# Side-chain swaps in an antibody Fv against hspI

The target is the sHSP domain of hspI, a mitochondrial small heat shock protein from Dictyostelium discoideum. Its site combines a loop near the start of the chain with strands bearing both charged and hydrophobic side chains.

Target sequence: KTRGFRSPKTFINESDKGIEIRVELPGFSKENVKIDFSNGLLNIDALNKNTTIQQPSSNNQQVESQHQSLMEFKKSIKLPEDIDVSLIKAIMNNGILEISIPKNSYVKSTTINVQ

Starting Fv: VH: QVQLVQSGAEVKKPGASVKVSCKASGYNFDDYYMEWVRQAPRQGLEWMGEIDPSSGKTRLNQKFKDRVTMTRDTSTSTVYMELSSLRSEDTAVYYCARDQGNYAFAYWGQGTLVTVSS VL: DIVMTQTPLSLSVTPGQPASISCRSSQSLSDKYTFGGLYWYLHKPGQPPQLLIYEMILRASGVPDRFSGSGSGTDFTLKISRVEAEDVGVYYCMQARDDTATFGGGTKVEIK

This is the structural model for those sequences.
Amino acid sequence: KTRGFRSPKTFINESDKGIEIRVELPGFSKENVKIDFSNGLLNIDALNKNTTIQQPSSNNQQVESQHQSLMEFKKSIKLPEDIDVSLIKAIMNNGILEISIPKNSYVKSTTINVQ
Amino acid sequence: QVQLVQSGAEVKKPGASVKVSCKASGYNFDDYYMEWVRQAPRQGLEWMGEIDPSSGKTRLNQKFKDRVTMTRDTSTSTVYMELSSLRSEDTAVYYCARDQGNYAFAYWGQGTLVTVSS
Amino acid sequence: DIVMTQTPLSLSVTPGQPASISCRSSQSLSDKYTFGGLYWYLHKPGQPPQLLIYEMILRASGVPDRFSGSGSGTDFTLKISRVEAEDVGVYYCMQARDDTATFGGGTKVEIK
Repeated sequence: KTRGFRSPKTFINESDKGIEIRVELPGFSKENVKIDFSNGLLNIDALNKNTTIQQPSSNNQQVESQHQSLMEFKKSIKLPEDIDVSLIKAIMNNGILEISIPKNSYVKSTTINVQ
Repeated sequence: QVQLVQSGAEVKKPGASVKVSCKASGYNFDDYYMEWVRQAPRQGLEWMGEIDPSSGKTRLNQKFKDRVTMTRDTSTSTVYMELSSLRSEDTAVYYCARDQGNYAFAYWGQGTLVTVSS
Repeated sequence: DIVMTQTPLSLSVTPGQPASISCRSSQSLSDKYTFGGLYWYLHKPGQPPQLLIYEMILRASGVPDRFSGSGSGTDFTLKISRVEAEDVGVYYCMQARDDTATFGGGTKVEIK
């Protein structure tokens, strides 16, 4: 076991399917991560106050231990300003955040009708 | 509450070595890299290197590579920085700092003054 | 090695007025998608340095919103929208591209 908290790595790959983002967030779960998008910035905010609940002992008593350790990670990624955010998909597995921004989410200019 | 407590001030002669300690508390010691930064009088901040406390592996500023050794003791949650072949220009306040991630040094020790004089 | 150059060396500001500090890197710190490893610290006498801004634009926890970072490529700016007495100290930019860290020379901010 060598799990240390090192500089989190972010991998960004662009293809004909869109943009795929992979962020290594060891020690974080999906409940610790907030993602929002505004004005061309995809903002990732991860905050973990480590609270650990132990499994029941062999006599079925719940043993709770609470360790307070504050971990915080923020990242902002530049994307096209007009993205349909409803098409963005984010999945958190085993401390790895994967964000998919499909090509069809890139919004084109909108025609405004004069009345 | 995250705390980093450093060893006390040292006075050394040129050619000697100094070993500064930094004891961590309030978090899981193995989870975060520890950084060392110094500031000489009337000078700016200078990054010296870092240690991964889980493995003991280091990454050192090339300027100090031949003179700096960084170690840790996981049983006491303490990191050490040893600077050898001291010169007068090594007079500085030496800080440990915890890397929050991506080189964001959010928590710092109180600093250790090392004075090198003949 | 990446060289970080700060300007000005010192800055004297009337309380309540804005201040702007520039930092320039010898190589680009950003790419198409990211702002890069550019950080700002405030160092007050008698205290350890304090992280203000990381990843060029993100404020550290507890840092007031009057502090903002911006920049691109090789040119970076820390702005203080309204300087207060507690903002006095020496400001440092730092780069951390390629898993090494280099500080700029510092900018001293004083109240006049």

H: and L: mark the binder's heavy and light chains, and target residues have no prefix. Numbering runs sequentially along each chain. All structures and binding changes here are computed, not measured. Each mutant is built on and compared with the baseline, the best design so far.

## 1. L:E55→W and L:R59→Y

In CDR-L2, L:E55 forms a salt bridge with K75, and L:R59 grazes K74. How do these two aromatic swaps change binding?

Prediction: They erode binding severely. The model cannot place the mutant reliably, so its contacts are unknown. Losing the charge pair is a plausible cause, though added bulk at either position could contribute. The starting design remains the baseline.

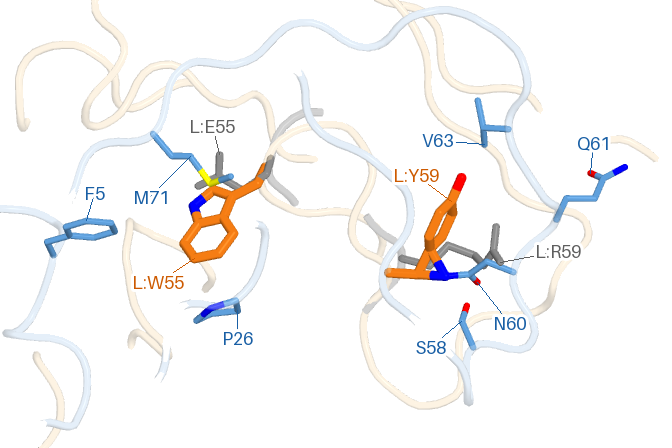
L:E55→W and L:R59→Y, with the old binder overlaid on the new pose: old side chains gray, new ones orange, and target residues, including F5, P26 and M71, blue. These views use one predicted model apiece and draw its polar contacts as dashes; the description keeps to bonds found in a majority of the models.

## 2. H:R98→L and H:N102→I

In CDR-H3, H:R98 brushes L70, and H:N102 makes a backbone hydrogen bond to S7. Is this more hydrophobic mutant expected to bind more strongly?

Prediction: No, it appears to bind more weakly. No trustworthy arrangement of the complex emerges, so contacts cannot explain the decline. Both swaps are dropped.

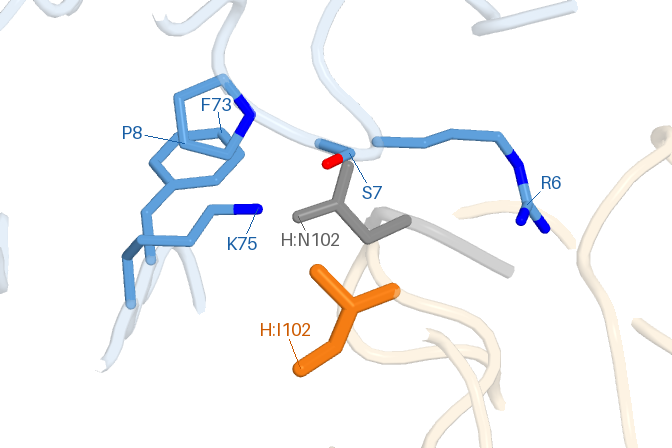
H:N102→I, shown with R6, S7, P8, F73 and K75.

## 3. H:D31→F and H:Y32→I

In CDR-H1, H:D31 lightly touches F5 and R6, while H:Y32 rests on M71 and hydrogen-bonds to the L70 backbone. What is the binding consequence of these swaps?

Prediction: Essentially unaltered binding. The binder shifts, with H:F31 lying against G27 and M71 and H:I32 only skimming L70 and M71. H:E35 gains a salt bridge with R6, but the light chain loses some packing on K74 and K78. Gains and losses seem to cancel, and the baseline stands.

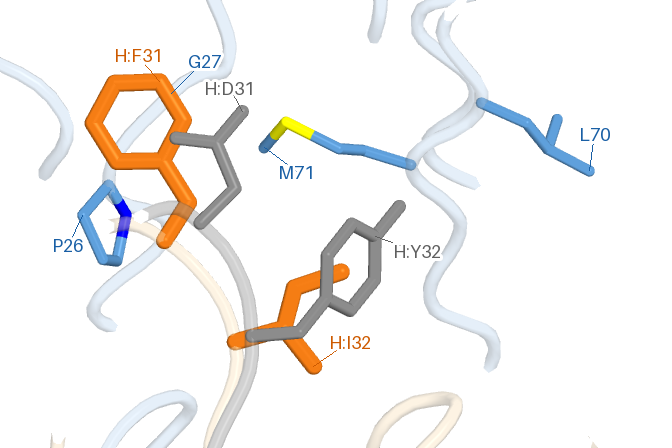
H:D31→F and H:Y32→I, shown with P26, G27, L70 and M71.

## 4. L:L58→H

L:L58 in CDR-L2 lies against K74 and K75. How does histidine here look for binding?

Prediction: Promising, as binding improves. In a shifted pose, L:H58 still packs against K74 and adds a hydrogen bond to S76, while L:Y33 picks up I77. Histidine probably suits this polar stretch of strand because its ring can both pack and hydrogen-bond. This mutant becomes the baseline.

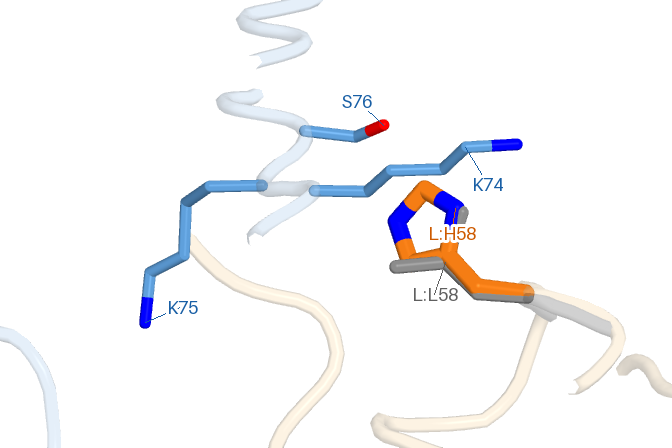
L:L58→H, shown with K74, K75 and S76.

## 5. H:K57→E and H:A106→L

Neither H:K57 in CDR-H2 nor H:A106 in CDR-H3 touches the target consistently. Would these swaps make a stronger or weaker binder?

Prediction: Neither; it is comparable to before. The pose moves, H:E57 meets G4, and H:L106 meets E72. These contacts may be worth little because neither gives the new side chain a charged or hydrophobic match. The swaps are not kept.

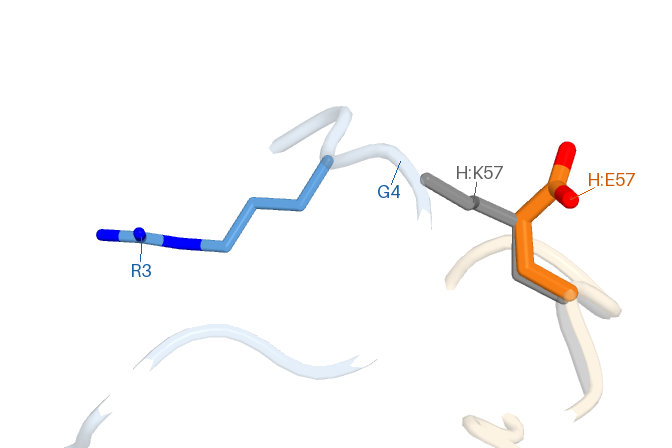
H:K57→E, shown with R3 and G4.

## 6. H:G26→S and H:S54→D

H:G26 in CDR-H1 and H:S54 in CDR-H2 have no stable partner on the target. How do these small polar swaps change binding?

Prediction: They leave binding about as it is. H:S26 sits against H67, and H:D54 only just reaches K1 and R3. The aspartate forms no salt bridge with either, which may be why its charge adds little. The baseline is unchanged.

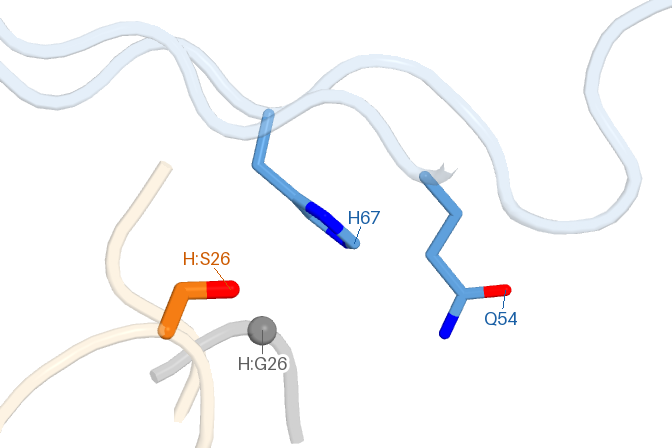
H:G26→S, shown with Q54 and H67.

## 7. H:D99→G and H:Y103→Q

In the baseline, both CDR-H3 residues engage R6, H:D99 through a salt bridge and H:Y103 through packing. Is the mutant expected to bind more strongly?

Prediction: Yes, it appears to bind more strongly. H:G99 has no lasting contact, and H:Q103 hydrogen-bonds to E72. The binder repositions so that H:E35 and H:W47 pack against F5. Smaller side chains may allow a fit around F5 that outweighs the lost salt bridge, though neither swap can be credited alone. Both enter the baseline.

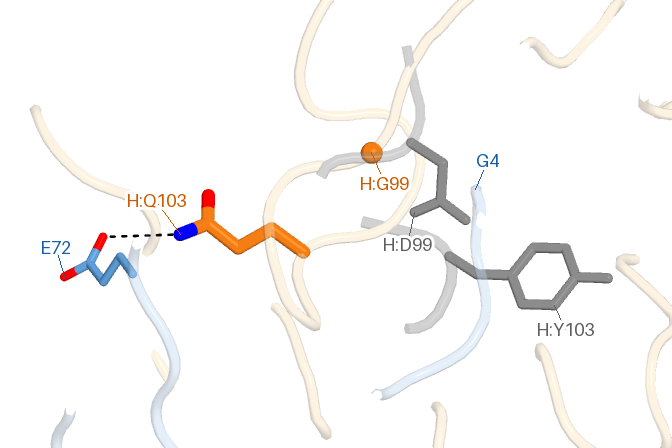
H:D99→G and H:Y103→Q, shown with G4 and E72.

## 8. H:Y33→P and H:G101→A

H:Y33 in CDR-H1 now packs against K1 and R3 and hydrogen-bonds to R3. H:G101 in CDR-H3 grazes T2, P8 and E72. What do these swaps mean for binding?

Prediction: Enhanced binding. H:P33 makes only glancing contact with T2, R3 and G4, but H:A101 nestles against F28 and F73, and H:Q100 gains a hydrogen bond to the E72 backbone. A methyl group against aromatic rings is a plausible benefit, although proline could also help by stiffening its loop. The pair is carried forward.

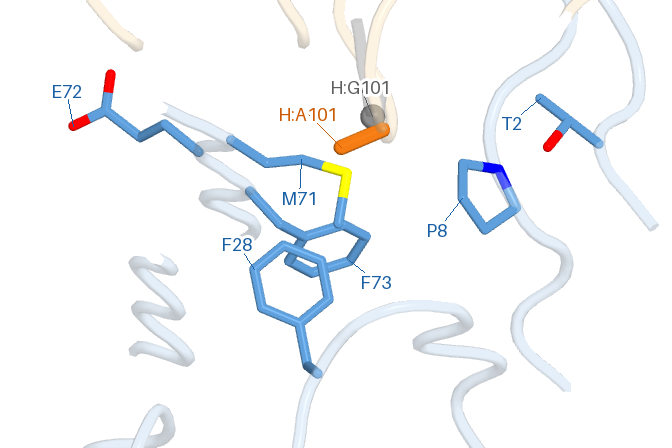
H:G101→A, shown with target residues including F28, E72 and F73.

## 9. L:E55→L

L:E55 in CDR-L2 still forms its salt bridge with K75. How does leucine, similar in size but uncharged, look for binding?

Prediction: Poor; binding deteriorates sharply. L:L55 packs against K75 but cannot balance its charge. H:A101 also loses F28, and H:Q100 loses its bond to E72. This single swap suggests that the charge pair matters far more than mere contact. The baseline keeps glutamate.

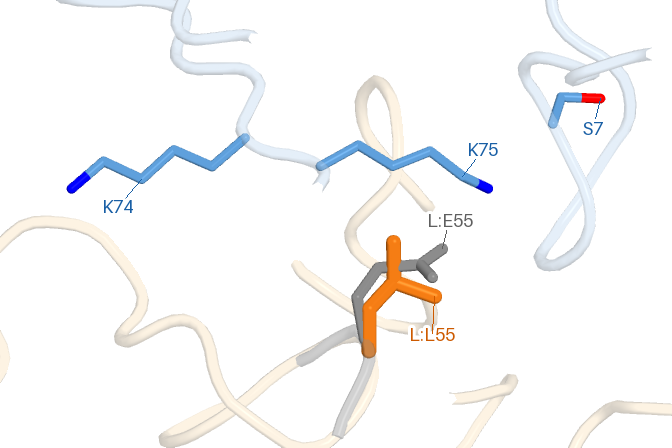
L:E55→L, shown with S7, K74 and K75.

## 10. H:R59→W

H:R59 in CDR-H2 sits close to R6, another positive charge. Would tryptophan make a stronger or weaker binder?

Prediction: Neither; the two are comparable. H:W59 packs against R6 and removes the like-charge pairing, but H:Q100 loses its hydrogen bond to E72. The repulsion may be mild, or its relief may be offset by that loss. Arginine stays.

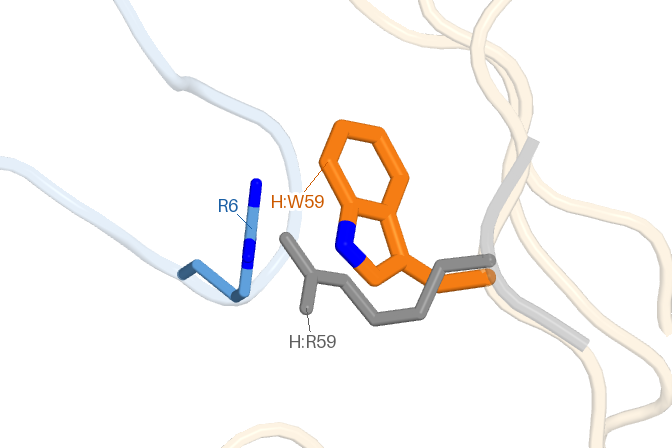
H:R59→W, shown with R6.

## 11. L:Y54→F

Framework residue L:Y54 leans on K74 and hydrogen-bonds to its backbone. How does removing the hydroxyl change binding?

Prediction: It leaves binding much the same. L:F54 keeps the packing without the hydrogen bond, which suggests that the hydroxyl is dispensable. The baseline retains tyrosine.

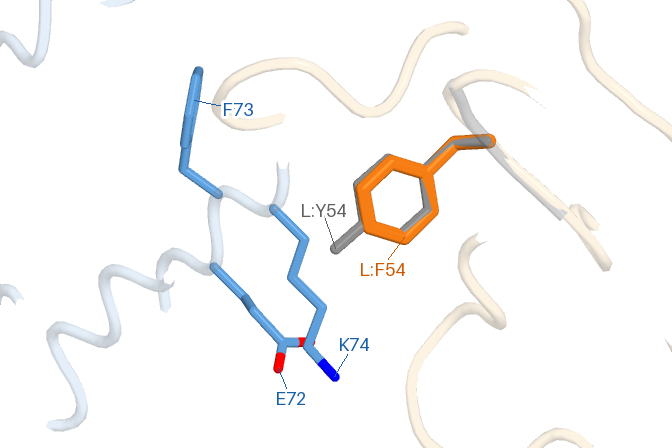
L:Y54→F, shown with E72, F73 and K74.

## 12. H:S55→D and H:R59→W

In CDR-H2, H:S55 has no regular target contact, and H:R59 remains near R6. Is this double mutant expected to bind more strongly?

Prediction: No, it appears comparable. H:D55 finds no partner, while H:W59 lies along T2, R3 and G4, hydrogen-bonding to T2 and the R3 backbone. Tryptophan takes different contacts than in mutant 10, again without clear benefit, perhaps because this end of the target is flexible. Neither swap is kept.

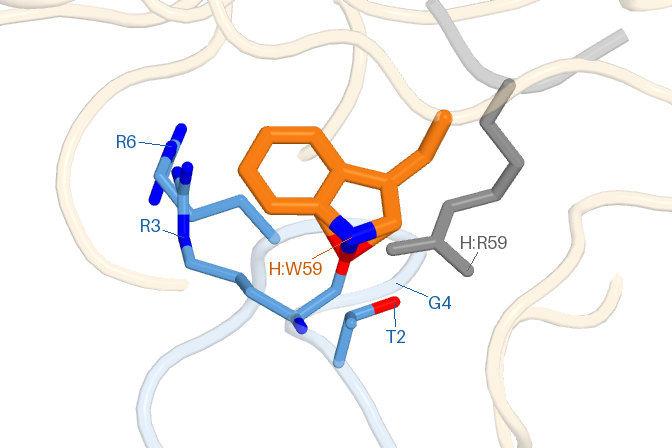
H:R59→W, shown with T2, R3, G4 and R6.

## 13. L:E55→H and L:H58→D

In CDR-L2, L:E55 pairs with K75, while L:H58 packs against K74 and K75 and hydrogen-bonds to S76. What is the binding consequence of these swaps?

Prediction: Greatly reduced binding. Both new residues merely brush the lysines, and the salt bridge and hydrogen bond disappear. An acid at position 58 apparently cannot stand in for one at 55, though the two swaps' effects cannot be separated. The baseline holds.

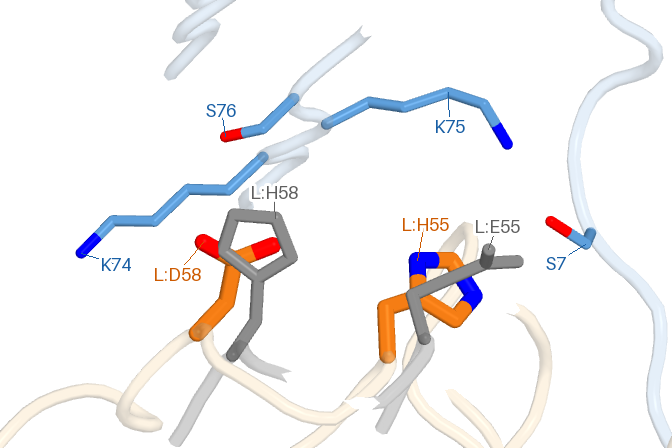
L:E55→H and L:H58→D, shown with S7, K74, K75 and S76.

## 14. H:A104→N

H:A104 in CDR-H3 sits against F5. Would asparagine make a stronger or weaker binder?

Prediction: Much weaker. The pose shifts, H:N104 has no consistent contact, and both H:E35 and H:W47 lose F5. A larger, polar side chain probably fits badly in the snug space around that ring. Alanine is retained.

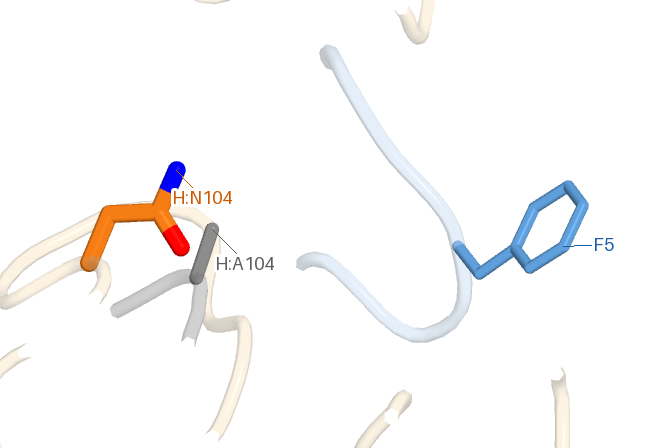
H:A104→N, shown with F5.

## The resulting design

Mutant 8 is the best overall, carrying L:L58→H, H:D99→G, H:Y103→Q, H:Y33→P and H:G101→A. It is predicted to bind far better than the starting Fv, and its interface is modelled with confidence.

Final Fv: VH: QVQLVQSGAEVKKPGASVKVSCKASGYNFDDYPMEWVRQAPRQGLEWMGEIDPSSGKTRLNQKFKDRVTMTRDTSTSTVYMELSSLRSEDTAVYYCARGQANQAFAYWGQGTLVTVSS VL: DIVMTQTPLSLSVTPGQPASISCRSSQSLSDKYTFGGLYWYLHKPGQPPQLLIYEMIHRASGVPDRFSGSGSGTDFTLKISRVEAEDVGVYYCMQARDDTATFGGGTKVEIK

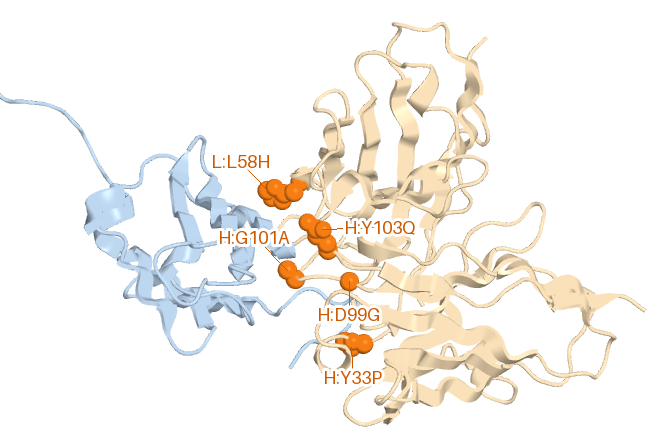
The whole complex, with the target pale blue, the binder pale orange, and side chains that differ from the start as orange spheres.

## What this target wants

Along the strands, the predictions favor glutamate at L:55 to pair with K75 and histidine at L:58 to pack against the lysines and bond to S76. Either tyrosine or phenylalanine serves at L:54. In CDR-L1, L:K32 pairs with E14, and the aromatic L:Y33 and L:F35 cover I12, L41 and S76 to K78, although no mutant tests them.

Around the target's phenylalanines, the predictions favor small nonpolar side chains. H:A104 meets F5 alongside H:W47 and H:F105, and H:A101 meets F28 and F73. The support for H:A101 comes jointly with H:P33, as that for H:G99 does with H:Q103.

The predictions argue against removing the acid at L:55 or putting a larger polar residue at H:104. Extra contacts between CDR-H2 and the target's first few residues bring no clear computed gain.